Refining a nanobody against a TonB-dependent receptor

The starting design was a 121-residue nanobody (VHH), modelled against a patch of strands and neighbouring loops on a TonB-dependent receptor from Alphaproteobacteria. The target sequence may represent just one domain of that protein. All structures and binding effects described here were computed, and none was measured in a laboratory.

Target sequence: MADRFSAHADSPEAPATAPYPIVPSDTVELPQVPKGIYVGTGGDLTLRGMRGSADVTYRNLPDASYIAVRAQYVRATGTTATNLIAEA

Starting nanobody: QVQLQESGGGLEQPGGSLRLSCATSGVDVSDSFIGWYRQAPGKQRELVATFTLSGTPFYADFVEGRFTISRDNAKNTVYLQMNGLRPEDTAVYYCHALKVYWETLSYSSYWGQGTQVTVSS

Co-folded model of the target and the binder:
């Protein structure tokens, strides 16, 4: 899965530099595409991947889980999980 | 074998302080999401604070600057300094570690036994 913005991305061996809390938004894309998302408090998570043509909803995610997905959006609609941390 | 052992819970008055400790073995605190969850009776378990994989602390909104997560990598131990305690902080506090395995894009999740924090009204 290629990162379309990779001209400015860290190398695969670079240290993680900027984990950040995700603020879900139906309209504003994530400020940086993460390597994955830590789900602090479980629930549903609706997101759009880098190459996705549509949103996908993960349902009933457990607390303290991790999703290895390169998300462009995390939507407010359809997301009930909270304390989401992007690992960029 | 991964083991997480919490200590430091107890009974406090409102406005008081407690320091929780989580001694770990079988997981490297410097290479994991590691931190604290709590569960009050009749409520869902909720994140309190965690270190991310890069070692950046993250706090749930309800903490409001009252708690501080810290760690001693040499002792493989994580702490939660809890100040300004309120009755609503009464809960069992659990240490949690999550190790990500990048080779297989998978993870392992480990929970401690919990330590009771009670803040009297």
């Amino acid at each position: 899965m290629a990162d379309r913005f990779s001209a400015h991305a860290d190398s695969p061996e670079a240290p993680a530099t900027a984990p950040y809390p995700i603020v879900p938004s139906d309209t504003v894309e994530l400020p940086q595409v993460p390597k994955g998302i830590y789900v602090g408090t479980g629930g549903d998570l609706t997101l759009r991947g880098m190459r996705g043509s549509a949103d996908v909803t993960y349902r009933n995610l457990p607390d303290a889980s991790y999703i290895a997905v390169r998300a462009q959006y995390v939507r407010a609609t359809g997301t009930t999980a909270t304390n989401l941390i992007a690992e960029a | 074998q991964v083991q997480l052992q919490e200590s430091g819970g107890g009974l406090e008055q409102p406005g008081g302080s407690l320091r929780l400790s989580c001694a770990t073995s079988g997981v490297d605190v410097s290479d994991s999401f590691i931190g604290w969850y709590r569960q009050a009776p009749g409520k869902q378990r909720e994140l309190v604070a965690t270190f991310t994989l890069s070692g950046t602390p993250f706090y749930a909104d309800f903490v409001e600057g009252r708690f501080t997560i810290s760690r001693d990598n040499a002792k493989n131990t994580v702490y939660l300094q809890m100040n300004g305690l309120r009755p609503e902080d009464t809960a069992v506090y659990y240490c949690h570690a999550l190790k990500v395995y990048w080779e297989t894009l998978s993870y392992s999740s480990y929970w401690g036994q919990g330590t009771q924090v009670t803040v009297s009204s």

Residues are numbered sequentially along each chain, without an antibody numbering scheme. The nanobody used all three of its binding loops. In CDR1, F33 lay against target Y38, Y66 and E87. CDR2 covered target P19, P21, N83, I85 and E87, while CDR3 ran along target A64, S65 and Y66 and reached K35 and A68. The framework also took part: its Y37 hydrogen-bonded to target Y38 and to the backbone of target G40 and A64, and its R45 formed a salt bridge with target D63. Each round altered the running best, which at first was this design.

Round 1 made T52D in CDR2, where the threonine had rested on target P19 and I85. Predicted binding strength was about level with the running best, and the substitution was not kept. The nanobody adopted a different pose, with D52 hydrogen-bonded to target Q32. Similar outcomes can therefore conceal different ways of sitting on a target.

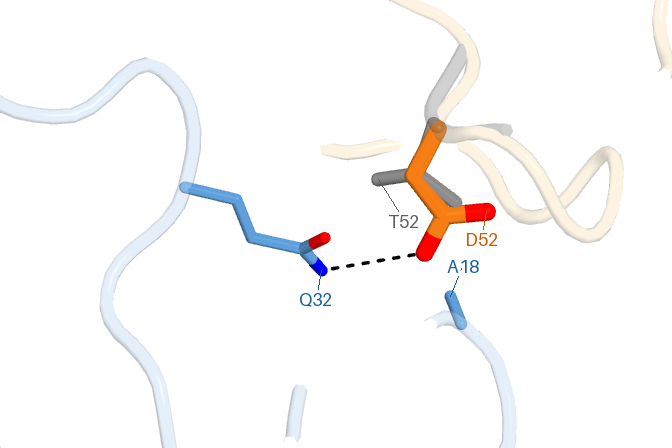
T52D near target A18 and Q32, with the old binder laid onto the new pose, the old side chain in gray, the new one in orange and target residues in blue. Dashes in these pictures mark polar contacts in a single prediction; the text counts only contacts that most of the models share.

Round 2 combined S54L, F58L, Y107V and S109R. In CDR2, S54 had touched target P19, and F58 had covered target P21, N83 and I85. In CDR3, Y107 had lain on target S65 and Y66, and S109 had grazed target A64. Predicted binding went down sharply, and the set was dropped. No reliable pose emerged. Losing two aromatic rings may have removed too much packing surface, though no single substitution could be blamed.

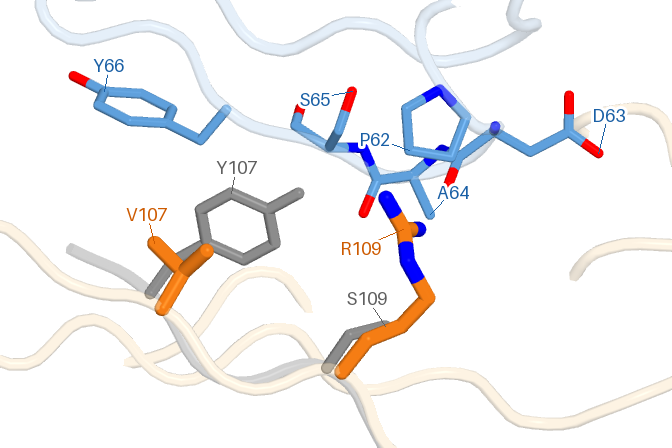
Y107V and S109R on the earlier pose, beside target P62 through Y66.

Round 3 tried F33R, T52S, L98V and S109T. F33 and L98 had shared target Y38 and Y66, T52 had met target P19 and I85, and S109 had only brushed target A64. Modelled association was strongly disfavored relative to the running best, which stayed in place. The variant could not be placed with confidence. A charged arginine and a shorter valine plausibly fitted the target's tyrosines poorly, but neither was tested alone.

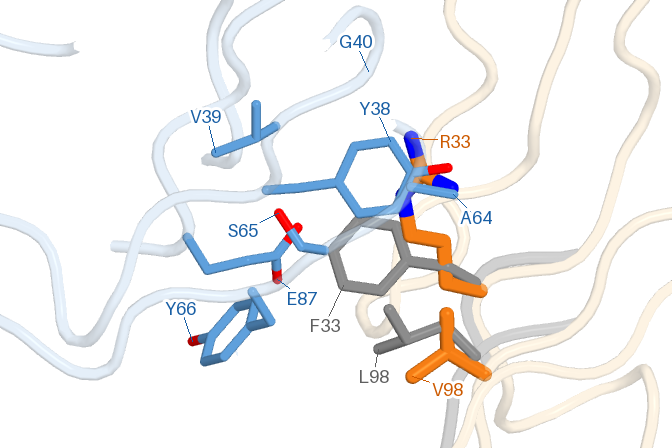
F33R and L98V on the earlier pose, near target Y38, S65, Y66 and E87.

Round 4 paired T56V in CDR2 with W102E in CDR3. T56 had touched target P19, and W102 had leaned on target K35 and Y66. Carrying both, the nanobody was predicted to bind better, and it became the running best. V56 still met target P19, E102 made only slight contact with target K35, and binder F58 traded target N83 for P19 and Y20. Valine may suit the nonpolar proline ring, and glutamate may complement the lysine's positive charge, but their contributions could not be separated.

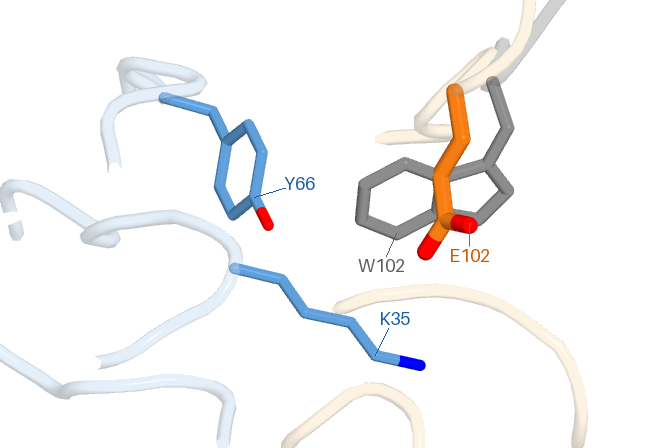
W102E beside target K35 and Y66.

Round 5 introduced F33N, T52K, S54M and L98F. F33 had contacted target Y38 and Y66, T52 target P19 and I85, and L98 target S65 and Y66, while S54 had skimmed target P19 and E87. In silico, the set lowered affinity greatly, and it was discarded. With no dependable pose, the cause was uncertain. Removing a ring at binder position 33 while adding one at 98 might have left a gap in one place and crowding in another.

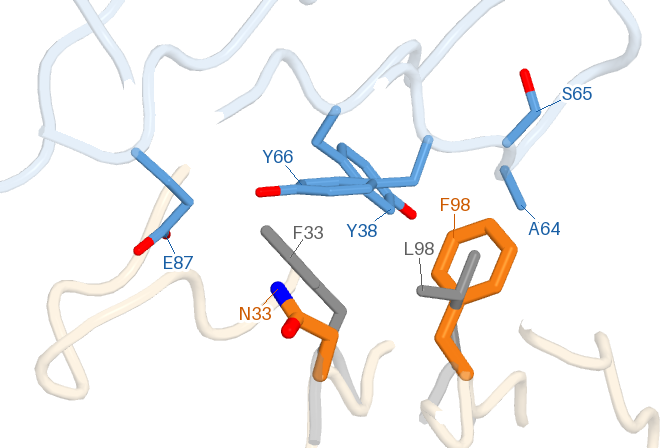
L98F and F33N on the earlier pose, near target Y38, S65, Y66 and E87.

Round 6 made L53N, S54I, H96Y and Y107L. L53 had rested on target E87, S54 had lightly touched target P19 and E87, H96 had met target A64, and Y107 had covered target S65 and Y66. The computed verdict for binding was severe impairment, so the running best stood. The modelling gave no trustworthy arrangement. A larger ring at binder position 96 and the loss of one at 107 could each have disturbed the fit along the target strand.

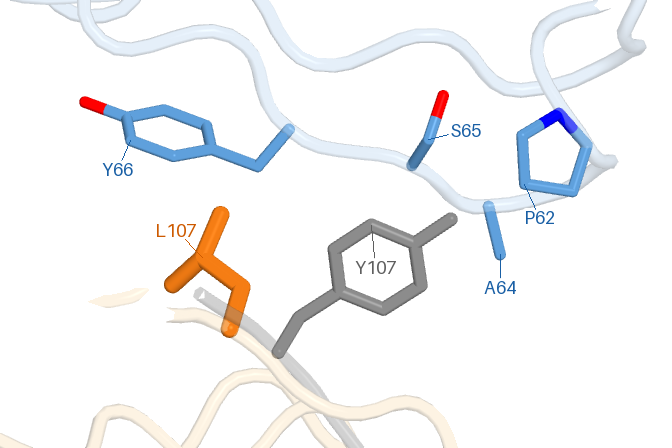
Y107L beside target P62, A64, S65 and Y66.

Round 7 combined T52D, L53I and P57K in CDR2 with L105G in CDR3. T52 had touched target P19 and I85, L53 target E87, and L105 target A68, whereas P57 had no lasting contact. Predicted binding strength was higher than for the running best, and all four were carried forward. D52 now lay against target P19 and E87, I53 retained the contact with E87, K57 had no steady partner, and G105 just reached target Y66 and A68. In this design, binder E102 also formed a salt bridge with target K35. The contacts at the substituted positions did not explain the gain, especially as D52 put a negative charge close to the negative target E87.

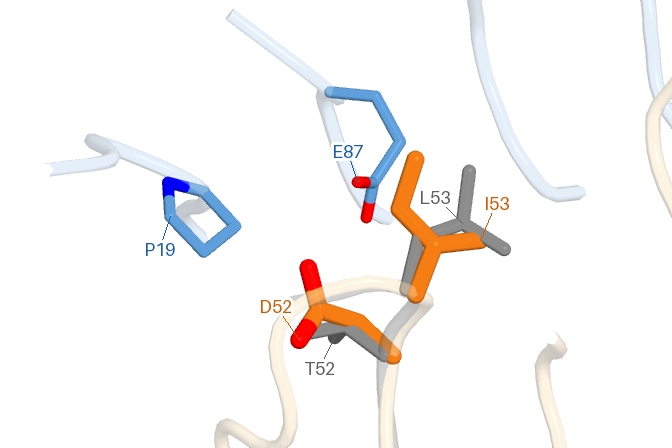
T52D and L53I near target P19 and E87, with the old binder laid onto the new pose.

Round 8 joined three reversions, D52T, I53L and E102W, to F58V. D52 had met target P19 and E87, I53 had touched E87, F58 had spanned target P19, Y20, P21 and I85, and E102 had paired with target K35. Predicted binding went down steeply, and the variant was set aside. T52 and L53 resumed their original contacts, V58 reached only target I85, and W102 lay against target P15, A16 and K35. Likely contributors included the lost salt bridge and the small valine's failure to cover the target's proline-rich loop.

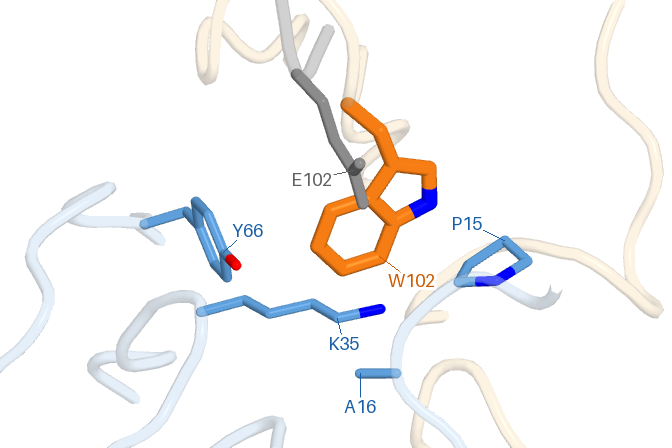
E102W among target P15, A16, K35 and Y66.

Round 9 tested K99R, at a CDR3 position without a steady target contact. Modelled association was roughly on par with the running best, and the lysine was retained. The arginine found no lasting partner either, so exchanging one positive side chain for another probably changed little that the target could sense.

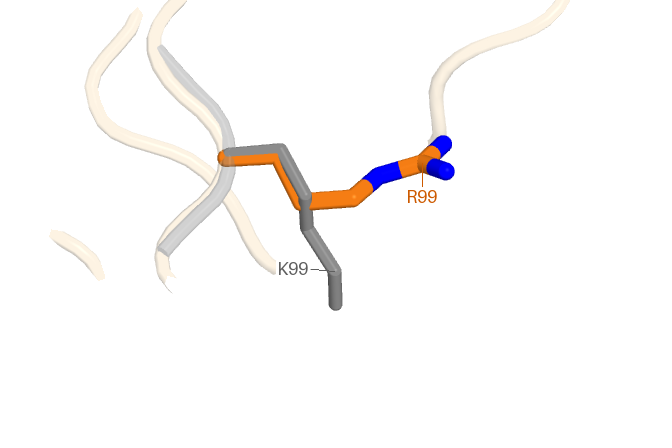
K99R, with no target residue close enough to be drawn.

Round 10 made L98P in CDR3, where the leucine had rested on target S65. Carrying proline, the nanobody was predicted to bind far worse than the running best, and the leucine stayed. No convincing pose was found. Proline restricts the backbone and lacks an amide hydrogen, so it may have distorted the base of CDR3 as well as removing the leucine's packing.

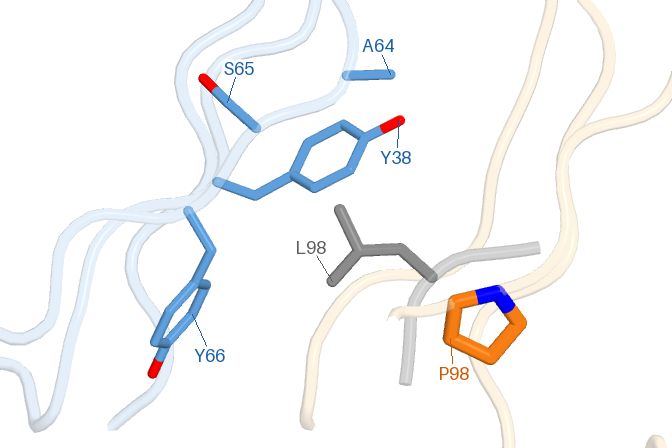
L98P on the earlier pose, near target Y38, A64, S65 and Y66.

Round 11 tried S32V in CDR1, where the serine had made no consistent contact with the target. In silico, the substitution raised affinity, and the variant became the running best. The valine made no consistent contact either, leaving the gain without a direct explanation. One possibility is that its branched side chain steadied the loop that presents the neighbouring F33.

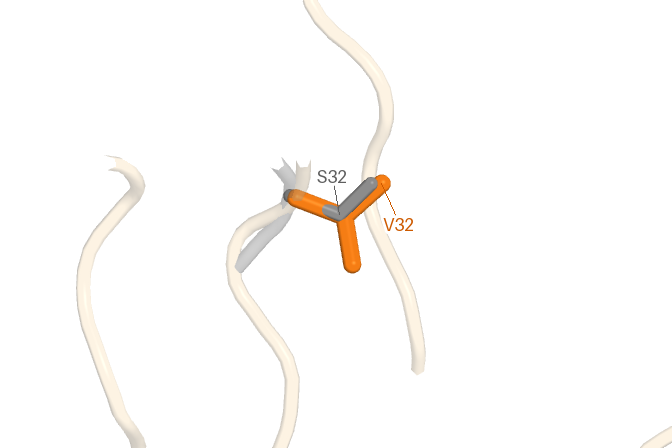
S32V, with no target residue near enough to be shown.

Round 12 paired F33N with L98T. F33 had lain against target Y38, Y66 and E87, and L98 against target S65 and Y66. The computed verdict was a large impairment of binding, and neither was kept. The variant had no well-defined placement. Both substitutions replaced a hydrophobic side chain with a smaller polar one, which probably left the target's tyrosines poorly covered.

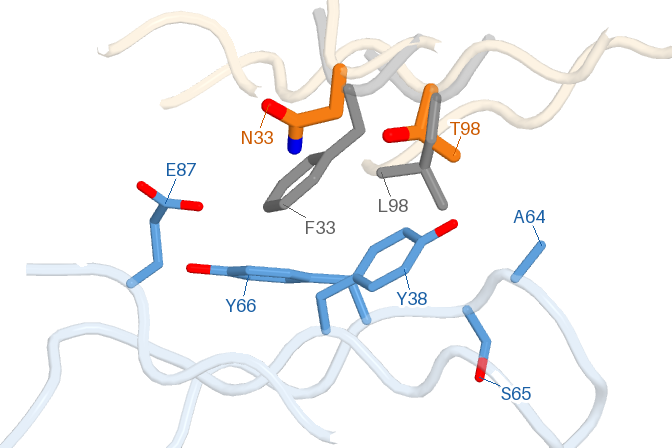
F33N and L98T on the earlier pose, near target Y38, S65, Y66 and E87.

Round 13 made the reversion D52T alone. The aspartate had touched target P19 and the like-charged E87. Predicted binding strength was lower than for the running best, so D52 remained. The threonine kept target P19 but lost E87. This isolated a preference for aspartate despite the apparent repulsion, and the contacts did not clearly account for it. Since T52D had made little difference in round 1, its value seemed to depend on the surrounding substitutions or on the pose.

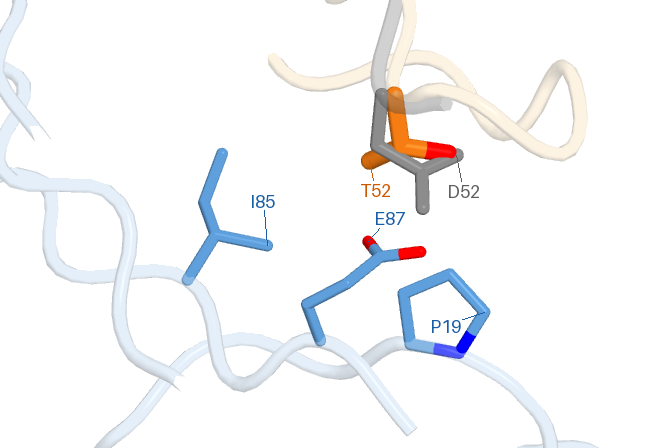
D52T near target P19, I85 and E87, with the old binder laid onto the new pose.

Round 14 tested H96L at the start of CDR3, where the histidine had sat against target A64. Predicted binding went down a long way, and the substitution was rejected. There was no reliable pose from which to read new contacts. The site may depend on histidine's flat shape or polar nitrogens, since a nonpolar neighbour such as alanine did not make leucine a suitable replacement.

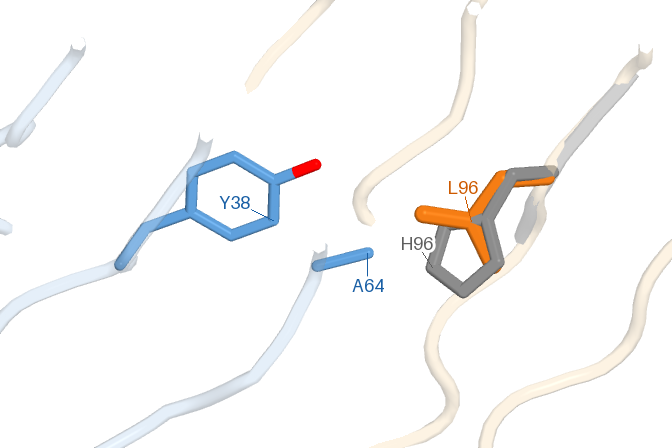
H96L on the earlier pose, beside target Y38 and A64.

Round 15 introduced G105Y and S109Y in CDR3. G105 had only skimmed target Y66 and A68, and S109 had been at the edge of target A64. Modelled association was heavily disfavored relative to the running best, which was unchanged. The nanobody could not be positioned with any certainty. There may have been too little room for one or both rings, or the loop may have relied on glycine's flexibility.

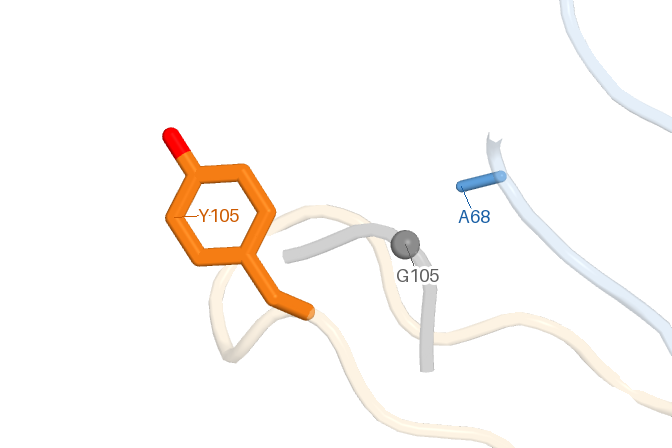
G105Y on the earlier pose, beside target A68.

Round 16 made Y107R in CDR3, where the tyrosine had covered target S65 and Y66. Carrying arginine, the nanobody was predicted to bind much worse than the running best, and the tyrosine was kept. R107 still touched target Y66 and hydrogen-bonded to its backbone, but the pose shifted and binder W111, in the framework, lost contact with target A64. The new hydrogen bond apparently could not make up for the seating that the aromatic ring had provided.

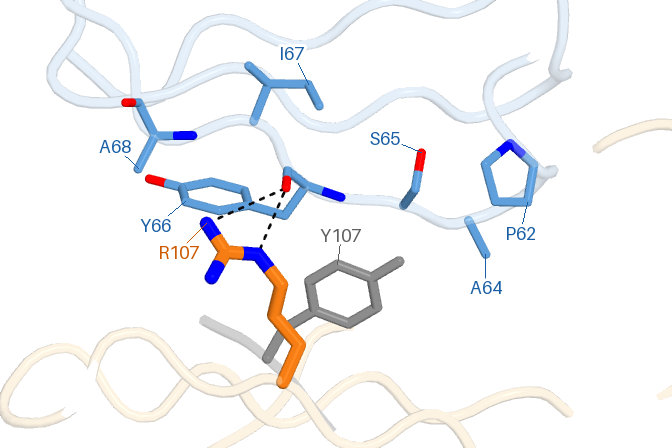
Y107R beside target P62 and A64 through A68.

Round 17 tried L98I, replacing the leucine that had rested on target S65 and Y66. In silico, affinity fell greatly, and the variant was dropped. I98 touched target Y38, A64 and S65 but no longer Y66, while binder T50 gained contact with target Y38. Isoleucine matches leucine in size and is similarly hydrophobic, but it branches closer to the backbone. The result suggested that exact shape mattered here, and that touching more residues need not mean a better fit.

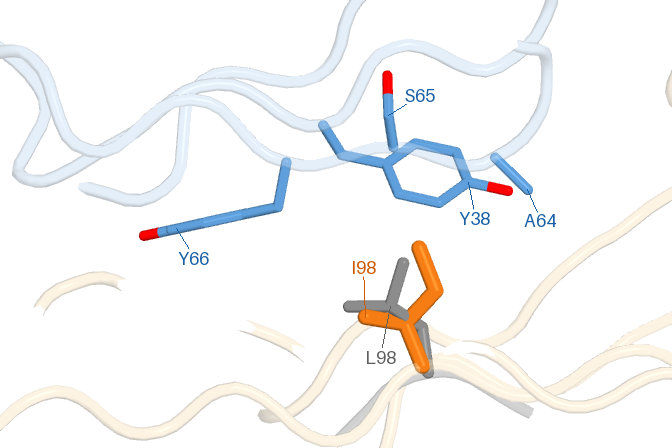
L98I among target Y38, A64, S65 and Y66.

Round 18 combined F33Q and H96D. F33 had contacted target Y38, Y66 and E87, and H96 had met target A64. The computed verdict for binding was a major impairment, and the pair was discarded. No credible pose was obtained. Exchanging both rings for polar or charged groups probably cost packing, although the two effects could not be told apart.

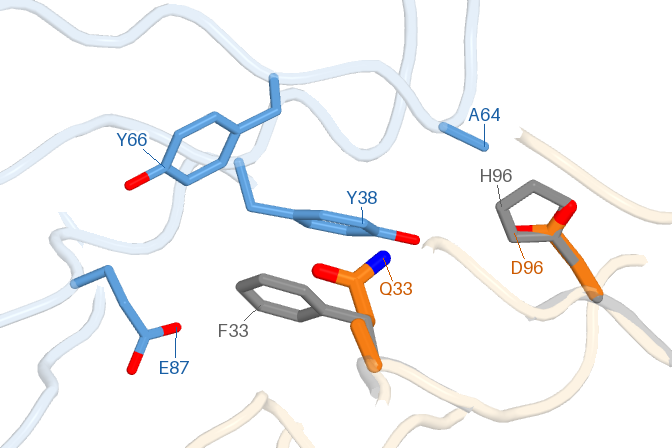
F33Q and H96D on the earlier pose, near target Y38, A64, Y66 and E87.

Round 19 tested F33I, at the CDR1 position that had reached target Y38, Y66 and E87. Predicted binding strength was far lower than for the running best, and the phenylalanine stayed. I33 touched only target Y38, the pose moved, and binder L98 lost contact with target S65. Hydrophobicity alone thus seemed insufficient, and the broad ring was probably needed to span both target tyrosines.

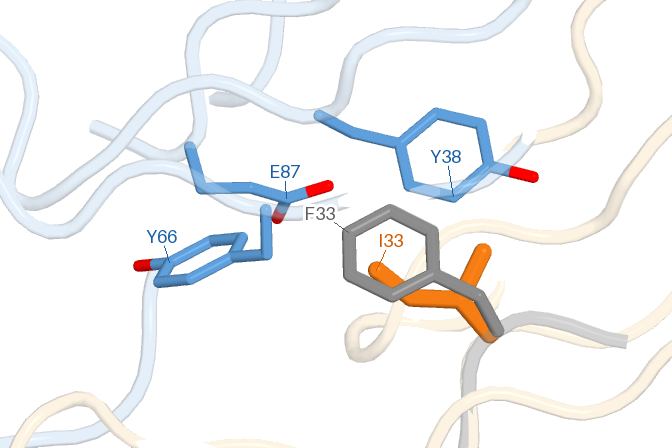
F33I beside target Y38, Y66 and E87.

The overall best was the design from round 11. It carried T56V and W102E from round 4, T52D, L53I, P57K and L105G from round 7, and S32V. It was predicted to bind far better than the starting design, and its interface was modelled with confidence.

Final nanobody: QVQLQESGGGLEQPGGSLRLSCATSGVDVSDVFIGWYRQAPGKQRELVATFDISGVKFYADFVEGRFTISRDNAKNTVYLQMNGLRPEDTAVYYCHALKVYEETGSYSSYWGQGTQVTVSS

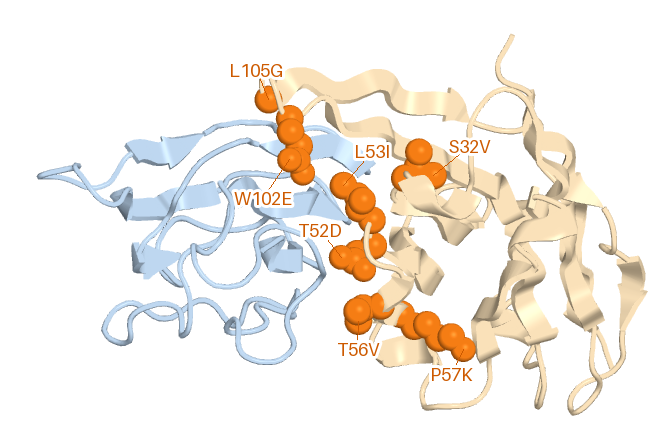
The whole final complex, with the target in pale blue, the binder in pale orange and the side chains that differ from the start as orange spheres.

For this target, the predictions favor a closely fitted core over target Y38 and A64 through Y66. On the binder, that means an aromatic F33, histidine at 96, leucine at 98 and an aromatic Y107, since every single substitution tried at these positions brought a large predicted loss. Binder V100 and the framework residues Y37, R45, L47 and W111 supplied further packing, hydrogen bonds and a salt bridge, but were never varied.

Around that core, the favored design covers target P19 through P21 with binder F58, adds the nonpolar V56 against target P19, offers the acidic E102 to target K35 and keeps binder position 105 small. Those choices were tested only in groups. Single substitutions support valine at binder position 32 and, in the improved background, aspartate at 52. The predictions argue against removing the core rings, changing the shape of L98 even subtly, or putting bulky side chains at binder positions 105 and 109 together.